The binder covered a stretch of β-sheet on its target, a DUF3870 domain-containing protein from Fusobacteriaceae. This surface offered a patch of small and hydrophobic residues, an acidic rim, a strand edge open to backbone pairing, and an adjoining helix bearing basic side chains.

Target sequence: MGKSVLVTGYSKVPAKTSAADIYSVMGICMEIDVESGYILEADCTLVTELSKNYVIGLLKGENINDIAALEEKFRKGYQGSAKKALVTGMKICHDRYLKALQNRKALEEETI

Starting minibinder, 63 residues: SDDSDEEEEKKVEIKLHMRFLAARRKRGLSDSDSDIIIEFDDDDGLITVEEFLKIAAEILASQ

Folding the sequences together gives this model.
């Protein structure tokens, strides 16, 4: 019985970004409350604590079901070279959340 | 399947999940790990934190 789901999305980062110096793949991870869609916690593979904490702050407390609003927050608020990869990773997290929601609903219906 | 690309992507995912879980333990939240399910792998699998850690150890050891 899980109340939240942990999902990760990733995208390949262009060479010569600071993220590429440490990771060949930009990753973003979210813990999402399954019932509500609120993002409870997040993490990502950005190199500096400042940029990582900034991205986490854009996500934490928002609702993953409002994916267009989240994309707009990134477009307006994050101007680093990894922006495109982060947006892609966020969209993958959304898709995986929807998969998890469907799987949980199917299991609940089977037990009833 | 093309195991090398898929293996690299899984390793990034594993590292992020492990870092996330370690941060929770530093905040004293590990008692609630049983409330978390992990969407991991393409295989419809929703797995527990315990199952994830077992799989992660196997994959990381295969380097």

The binder's first helix lay across the sheet, setting Leu16 and Phe20 on the patch while Arg19, Arg24 and Arg27 formed salt bridges with the rim. Binder residues 35 to 39 ran alongside the target's first strand, and the following loop reached the basic helix. All structures and effects on binding described here were computed, not measured. Each mutant was made from the best design so far, called the parent, and edits always refer to the binder.

## Mutant 1: L16S

L16S was predicted to impair binding severely. In the parent's helix, Leu16 nestled against target Gly27, Ile28, Cys29, Cys44 and Thr45, whereas the mutant could not be placed reliably on the target. Glycine leaves room on a sheet for a partner's side chain, and serine was probably too short and polar to fill it.

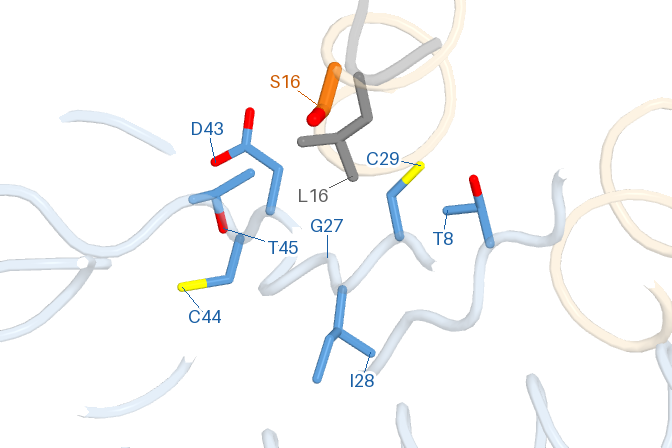
L16S overlaid on the parent's pose near target Gly27, Cys29 and Cys44, with the old side chain gray, the new one orange and target residues blue. Dashes in these pictures mark polar contacts in a single prediction; the text goes by what most predictions agree on, which may be fewer bonds.

## Mutant 2: D35N, F40Y

The loop edits D35N and F40Y left predicted binding essentially unchanged and were not kept. Binder Asn35 retained backbone pairing with target Ser4, though not Lys3, and binder Tyr40 only grazed target Arg96, as phenylalanine had. These conservative edits may have mattered little because neither side chain was deeply engaged.

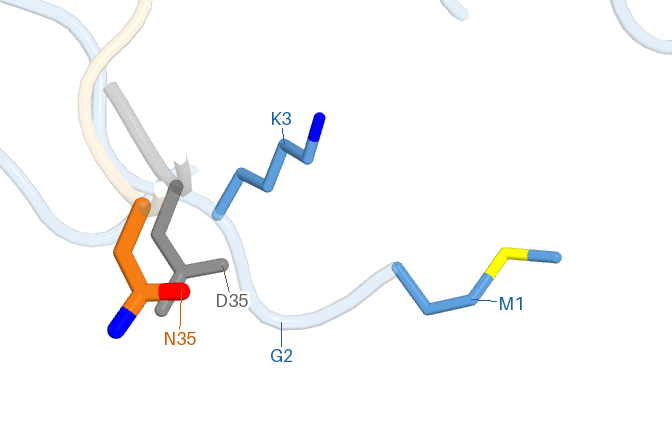
D35N beside target Met1, Gly2 and Lys3.

## Mutant 3: R24H, I36R, F40E

With R24H, I36R and F40E, the modelled interface deteriorated sharply. Binder Arg24, in the helix, and Ile36, in the strand, had converged on target Glu31, while loop residue 40 was peripheral. No dependable pose emerged. Histidine, shorter and mostly uncharged, would be a poor substitute in a salt bridge, but any of the edits could have contributed.

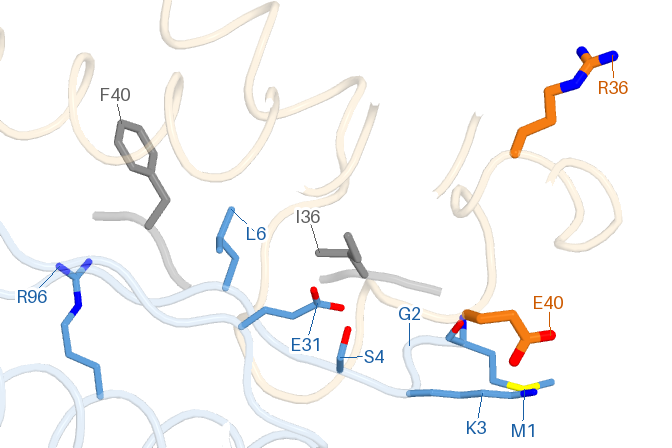
F40E and I36R overlaid on the parent's pose, with target Ser4, Leu6, Glu31 and Arg96.

## Mutant 4: R24K, R27Y

R24K with R27Y made the design far less likely to bind, by the model. These helix arginines had paired with target Glu31 and Glu41, respectively, and the mutant's placement was uncertain. Lysine keeps the charge with less reach, and tyrosine removes it, suggesting a poorer match to the acidic rim.

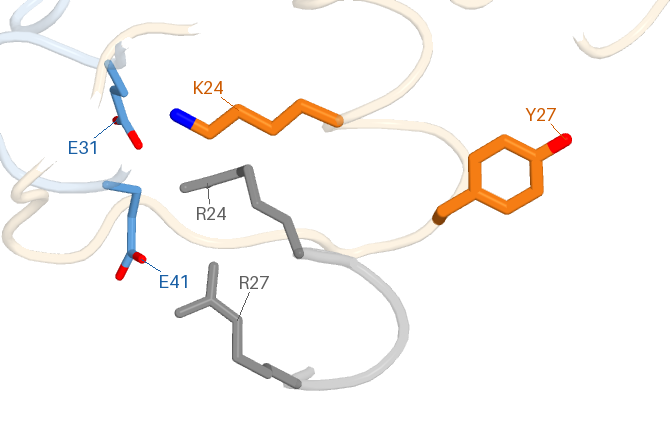
R24K and R27Y overlaid on the parent's pose, facing target Glu31 and Glu41.

## Mutant 5: I36A, E39P, D42N

Together, I36A, E39P and D42N were predicted to destabilize the complex. Binder Ile36 had touched target Glu31, while binder Glu39 and Asp42 had made backbone hydrogen bonds to target Leu6 and Lys99, respectively. The new pose was too uncertain to read. Proline is a plausible culprit, since it lacks the amide hydrogen used in strand pairing, but it was not tried alone.

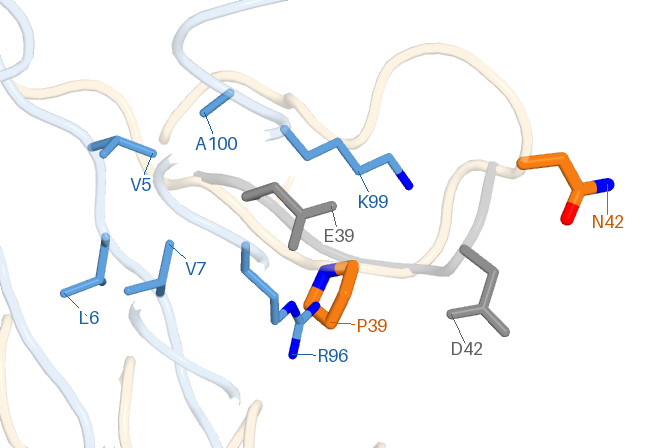
E39P and D42N overlaid on the parent's pose, near target Leu6, Arg96 and Lys99.

## Mutant 6: E13I, I36W

E13I and I36W were predicted to impair binding. Binder helix residue 13 gave up its contact with target Thr8 and its salt bridge to Arg96, touching Tyr10 instead. Binder Trp36 reached target Leu6 as well as Glu31, but nearby backbone pairing with target Lys3 and Ser4 disappeared. The bulky ring may have pried the strands apart.

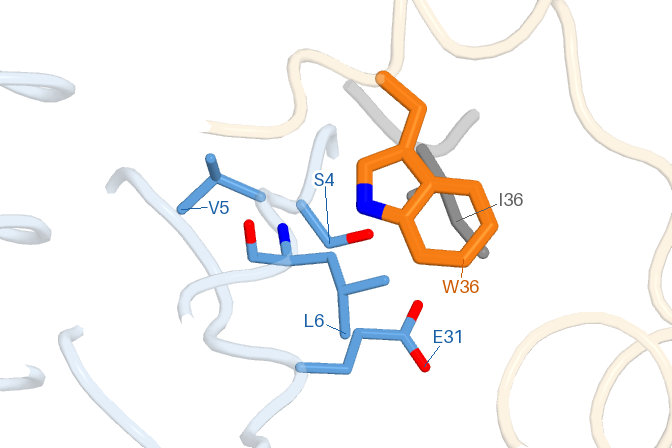
I36W beside target Ser4, Val5, Leu6 and Glu31.

## Mutant 7: L16V, I37E, D41L

The modelled interface deteriorated greatly with L16V, I37E and D41L. Binder Ile37 had paired with the target's strand and leaned on its Val5, whereas binder loop residue Asp41 was hardly involved. The mutant found no convincing placement. A shorter side chain at 16 and a charge beside a hydrophobic neighbor at 37 could each have been costly.

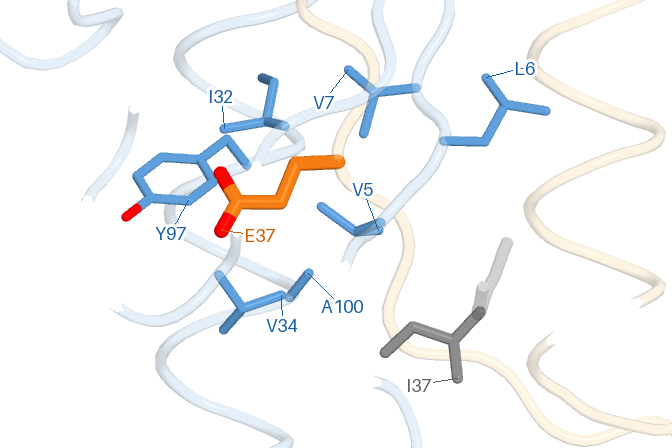
I37E overlaid on the parent's pose, among target Val5, Val7, Tyr97 and Ala100.

## Mutant 8: E9A, E39L

E9A and E39L were predicted to improve binding, and this mutant became the parent. In the binder's helix, Ala9 still touched target Tyr10. Binder Leu39 kept the backbone pairing with target Leu6 and, in place of glutamate's salt bridges, lay against target Arg96, Lys99 and Ala100. Arginine and lysine have long hydrocarbon stems, so a basic surface can suit a hydrophobic partner. Binder Asp5 also gained contact with target Lys12, and neither edit can take sole credit.

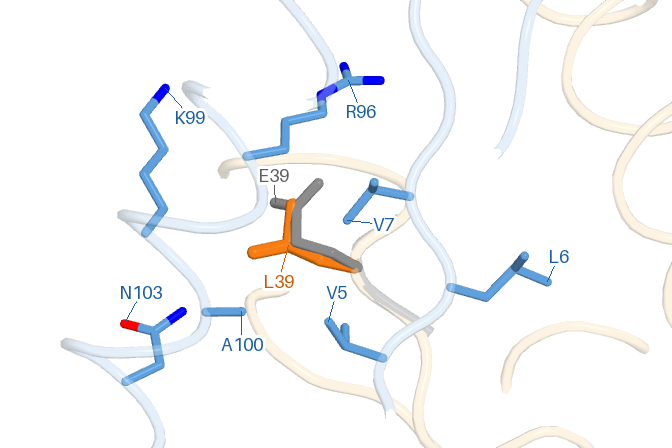
E39L with target Leu6, Arg96, Lys99 and Ala100.

## Mutant 9: L16F, I36V

L16F plus I36V was predicted to destabilize the complex strongly. Binder Phe16 lost touch with target Gly27 and Ile28, and binder Arg19 lost its hydrogen bond to the backbone of target Cys44, as though the ring did not fit leucine's space. In the binder's strand, the smaller Val36 fell away from target Glu31.

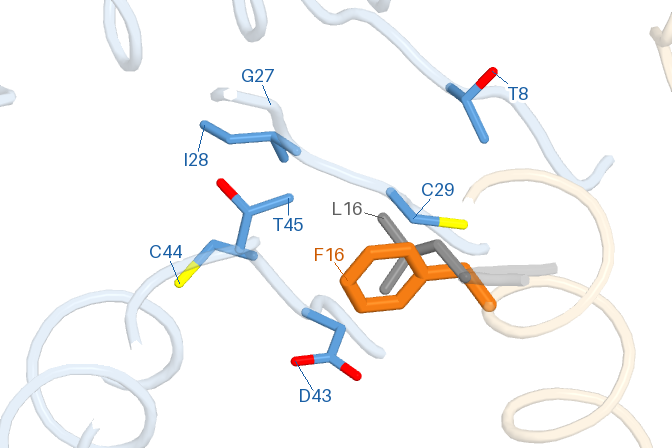
L16F near target Gly27, Ile28, Cys29 and Cys44.

## Mutant 10: H17V

With H17V alone, the modelled interface improved, and the edit was carried forward. Binder helix residue His17 had touched target Leu6 and hydrogen-bonded to Thr8, while valine kept only the Leu6 contact. Binder Phe40, however, now settled against target Thr8 and made a backbone hydrogen bond to target Arg96. The smaller, nonpolar side chain may have let this loop approach, repaying the lost bond.

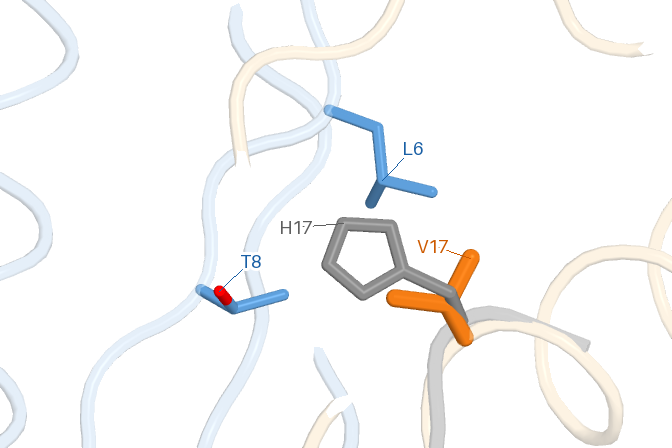
H17V beside target Leu6 and Thr8.

## Mutant 11: E8R, I36V

By the model, E8R with I36V was much less likely to bind. Binder helix residue Glu8 had rested on target Val25, and binder Ile36 on target Leu6 and Glu31, but their replacements merely brushed the surface. Binder Phe20 also lost target Cys29 and Ala42. This loosening probably outweighed a new contact between binder Leu46 and target Arg104.

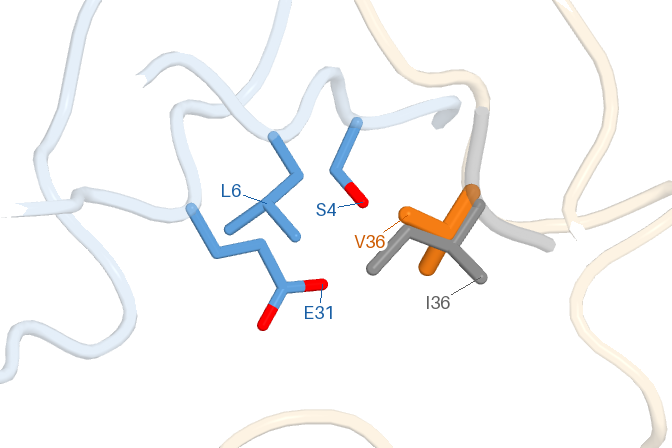
I36V with target Ser4, Leu6 and Glu31.

## Mutant 12: L16R, D35T

L16R and D35T were predicted to impair binding greatly. Binder Arg16 left most of leucine's patch for target Tyr10 and the backbone of Val25, and the whole pose shifted. Binder Thr35 no longer paired with target Ser4. The cost of burying a charge in the patch could explain the movement, although the edits were not separated.

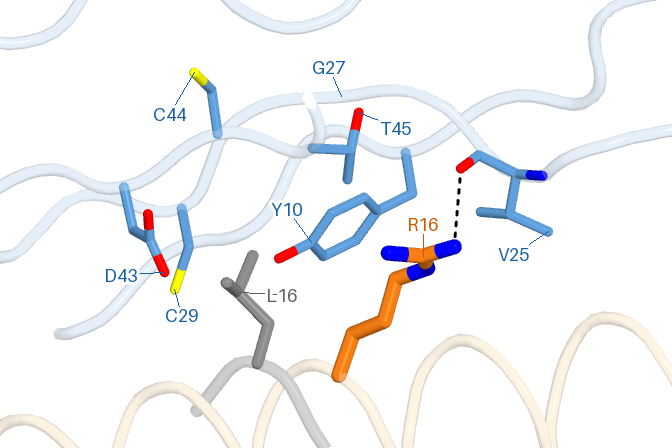
L16R among target Tyr10, Val25, Cys29 and Thr45.

## Mutant 13: L16M, D33F, F40S

Combining L16M, D33F and F40S made the modelled interface deteriorate badly. Binder Met16 preserved most of leucine's contacts, and loop residue 33 stayed clear of the target. Binder Ser40 lost phenylalanine's hold on target Thr8 and Arg96, and its neighbor Leu39 stopped pairing with target Leu6. Removing the aromatic ring may therefore have unsettled the end of the strand.

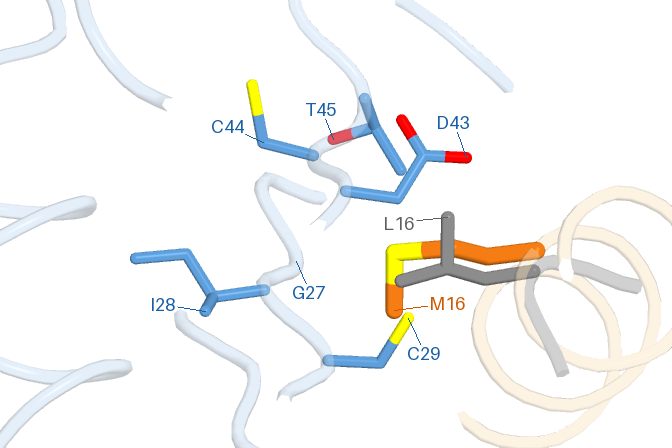
L16M against target Gly27, Ile28, Cys29 and Cys44.

## Mutant 14: E13N, L16F, R19E

The helix edits E13N, L16F and R19E were predicted to destabilize the complex severely. Binder Asn13 kept a hydrogen bond to target Thr8 but not the salt bridge to Arg96, and binder Phe16 again missed target Gly27. Binder Glu19 lost arginine's links to target Asp43 and Cys44, plausibly because the acidic rim repelled it.

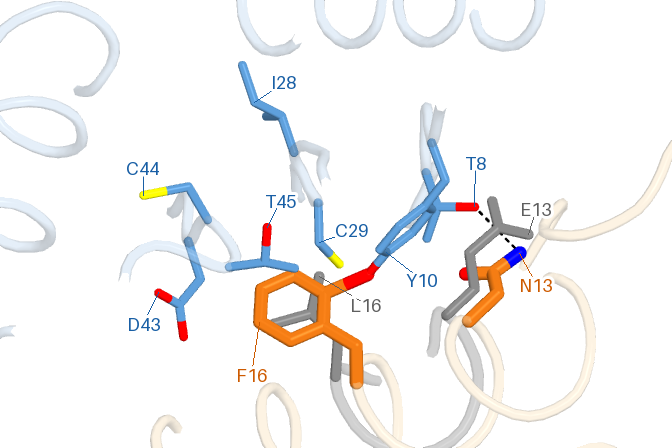
L16F and E13N with target Thr8, Tyr10, Cys29 and Cys44.

## Mutant 15: E13Q, I36Y, D42W

E13Q, I36Y and D42W left the design less likely to bind, by the model. Binder Gln13 still hydrogen-bonded to target Thr8, but neither it nor Trp42 could retain a salt bridge to target Arg96. Binder Tyr36 only skimmed the sheet, and the adjacent Asp35 lost its backbone pairing with target Ser4, echoing the mutant with tryptophan at 36.

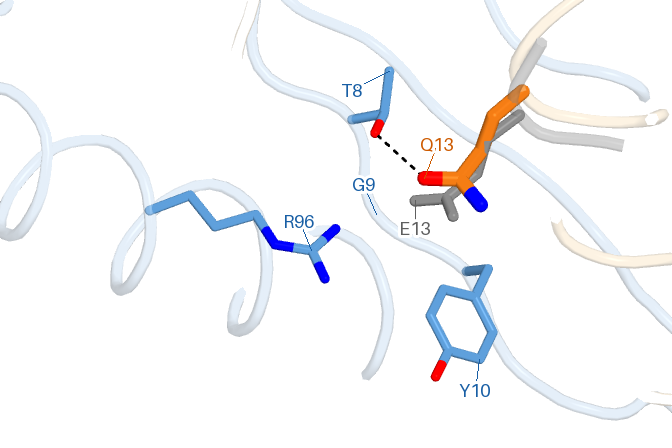
E13Q near target Thr8, Tyr10 and Arg96.

## Mutant 16: S30P, D35S

The loop edits S30P and D35S were predicted to impair binding. Binder residue 30 had no lasting target contact before or after, and Ser35 preserved the hydrogen bonds to target Ser4. Some helix contacts faded, including that of binder Phe20 with target Ala42, but the edited residues' own contacts did not explain the result.

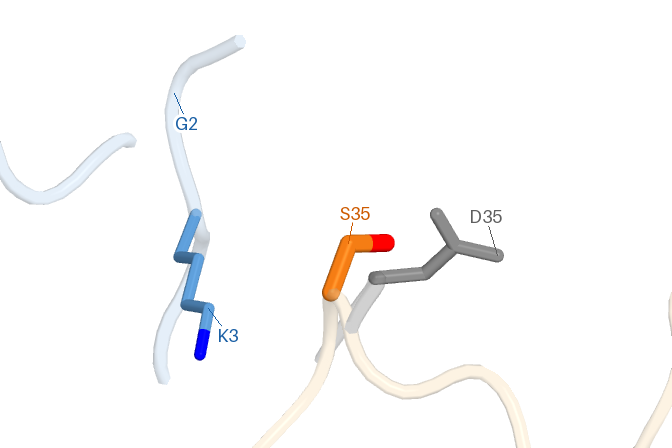
D35S beside target Gly2 and Lys3.

## Mutant 17: A9I, E13Q, D33P

A9I, E13Q and D33P were predicted to stabilize the complex, making this mutant the parent. The larger binder Ile9 reached target Val25 as well as Tyr10, and binder Gln13 hydrogen-bonded to target Thr8 and Arg96 without needing a charge. Binder Pro33 stayed off the target but may have stiffened its loop. E13Q had also appeared in the rejected mutant 15, so its own contribution remained uncertain.

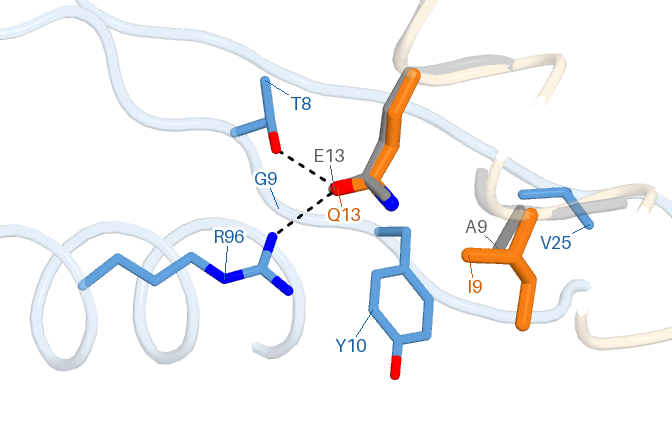
E13Q and A9I with target Thr8, Tyr10, Val25 and Arg96.

## Mutant 18: A23K, I36V, I37T

With A23K, I36V and I37T, the modelled interface deteriorated. Lys23 in the binder's helix gained a salt bridge to target Asp43, and binder Thr37 maintained the strand pairing. However, binder Val36 lost target Glu31, and binder Phe40 lost a backbone hydrogen bond to target Thr8. The added charge pair apparently could not offset trimming the strand's isoleucines.

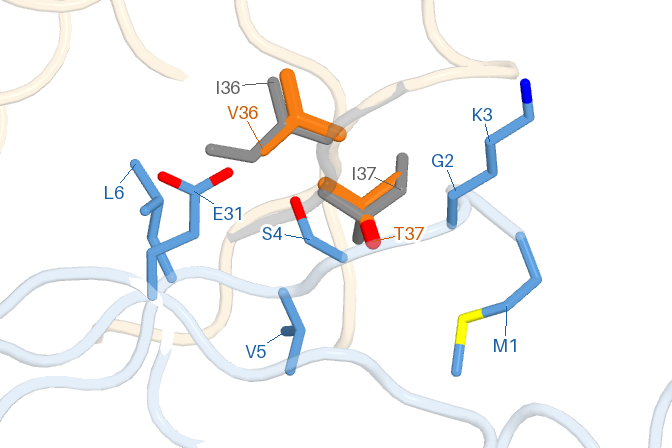
I37T and I36V alongside target Ser4, Val5, Leu6 and Glu31.

## The resulting design

Mutant 17 was the best design overall, predicted to bind far better than the starting minibinder. Relative to that start, it carried E9I (by way of alanine), E13Q, H17V, D33P and E39L.

Final sequence: SDDSDEEEIKKVQIKLVMRFLAARRKRGLSDSPSDIIILFDDDDGLITVEEFLKIAAEILASQ

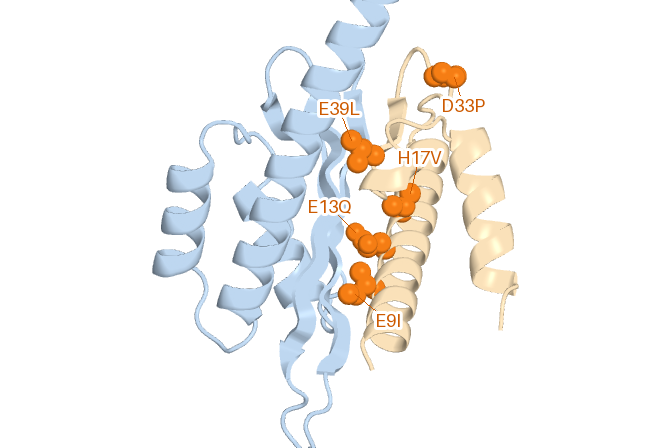
The final complex, with the target pale blue, the binder pale orange and side chains that differ from the start as orange spheres.

## What this target wants

The predictions favored a helix with closely fitted hydrophobic side chains. Binder Leu16 sat over target Gly27, Cys29 and Cys44, with binder Phe20 alongside. Every mutant that replaced Leu16 fared far worse, although only serine was tried alone. Valine was preferred to histidine at binder position 17, and the best design combined isoleucine at 9 with a hydrogen-bonding glutamine at 13. Binder arginines at 19, 24 and 27 matched target Asp43, Glu31 and Glu41.

They also favored an intact strand paired with target Ser4 and Leu6, carrying isoleucines at binder positions 36 and 37, leucine at 39 against the target's basic helix, and phenylalanine just beyond at 40. The changes to avoid, inferred mostly from combined edits, were a different size, shape or polarity at 16, loss of the rim-facing arginines, smaller, aromatic or charged residues at 36, a small or charged residue at 40, and proline within the paired strand.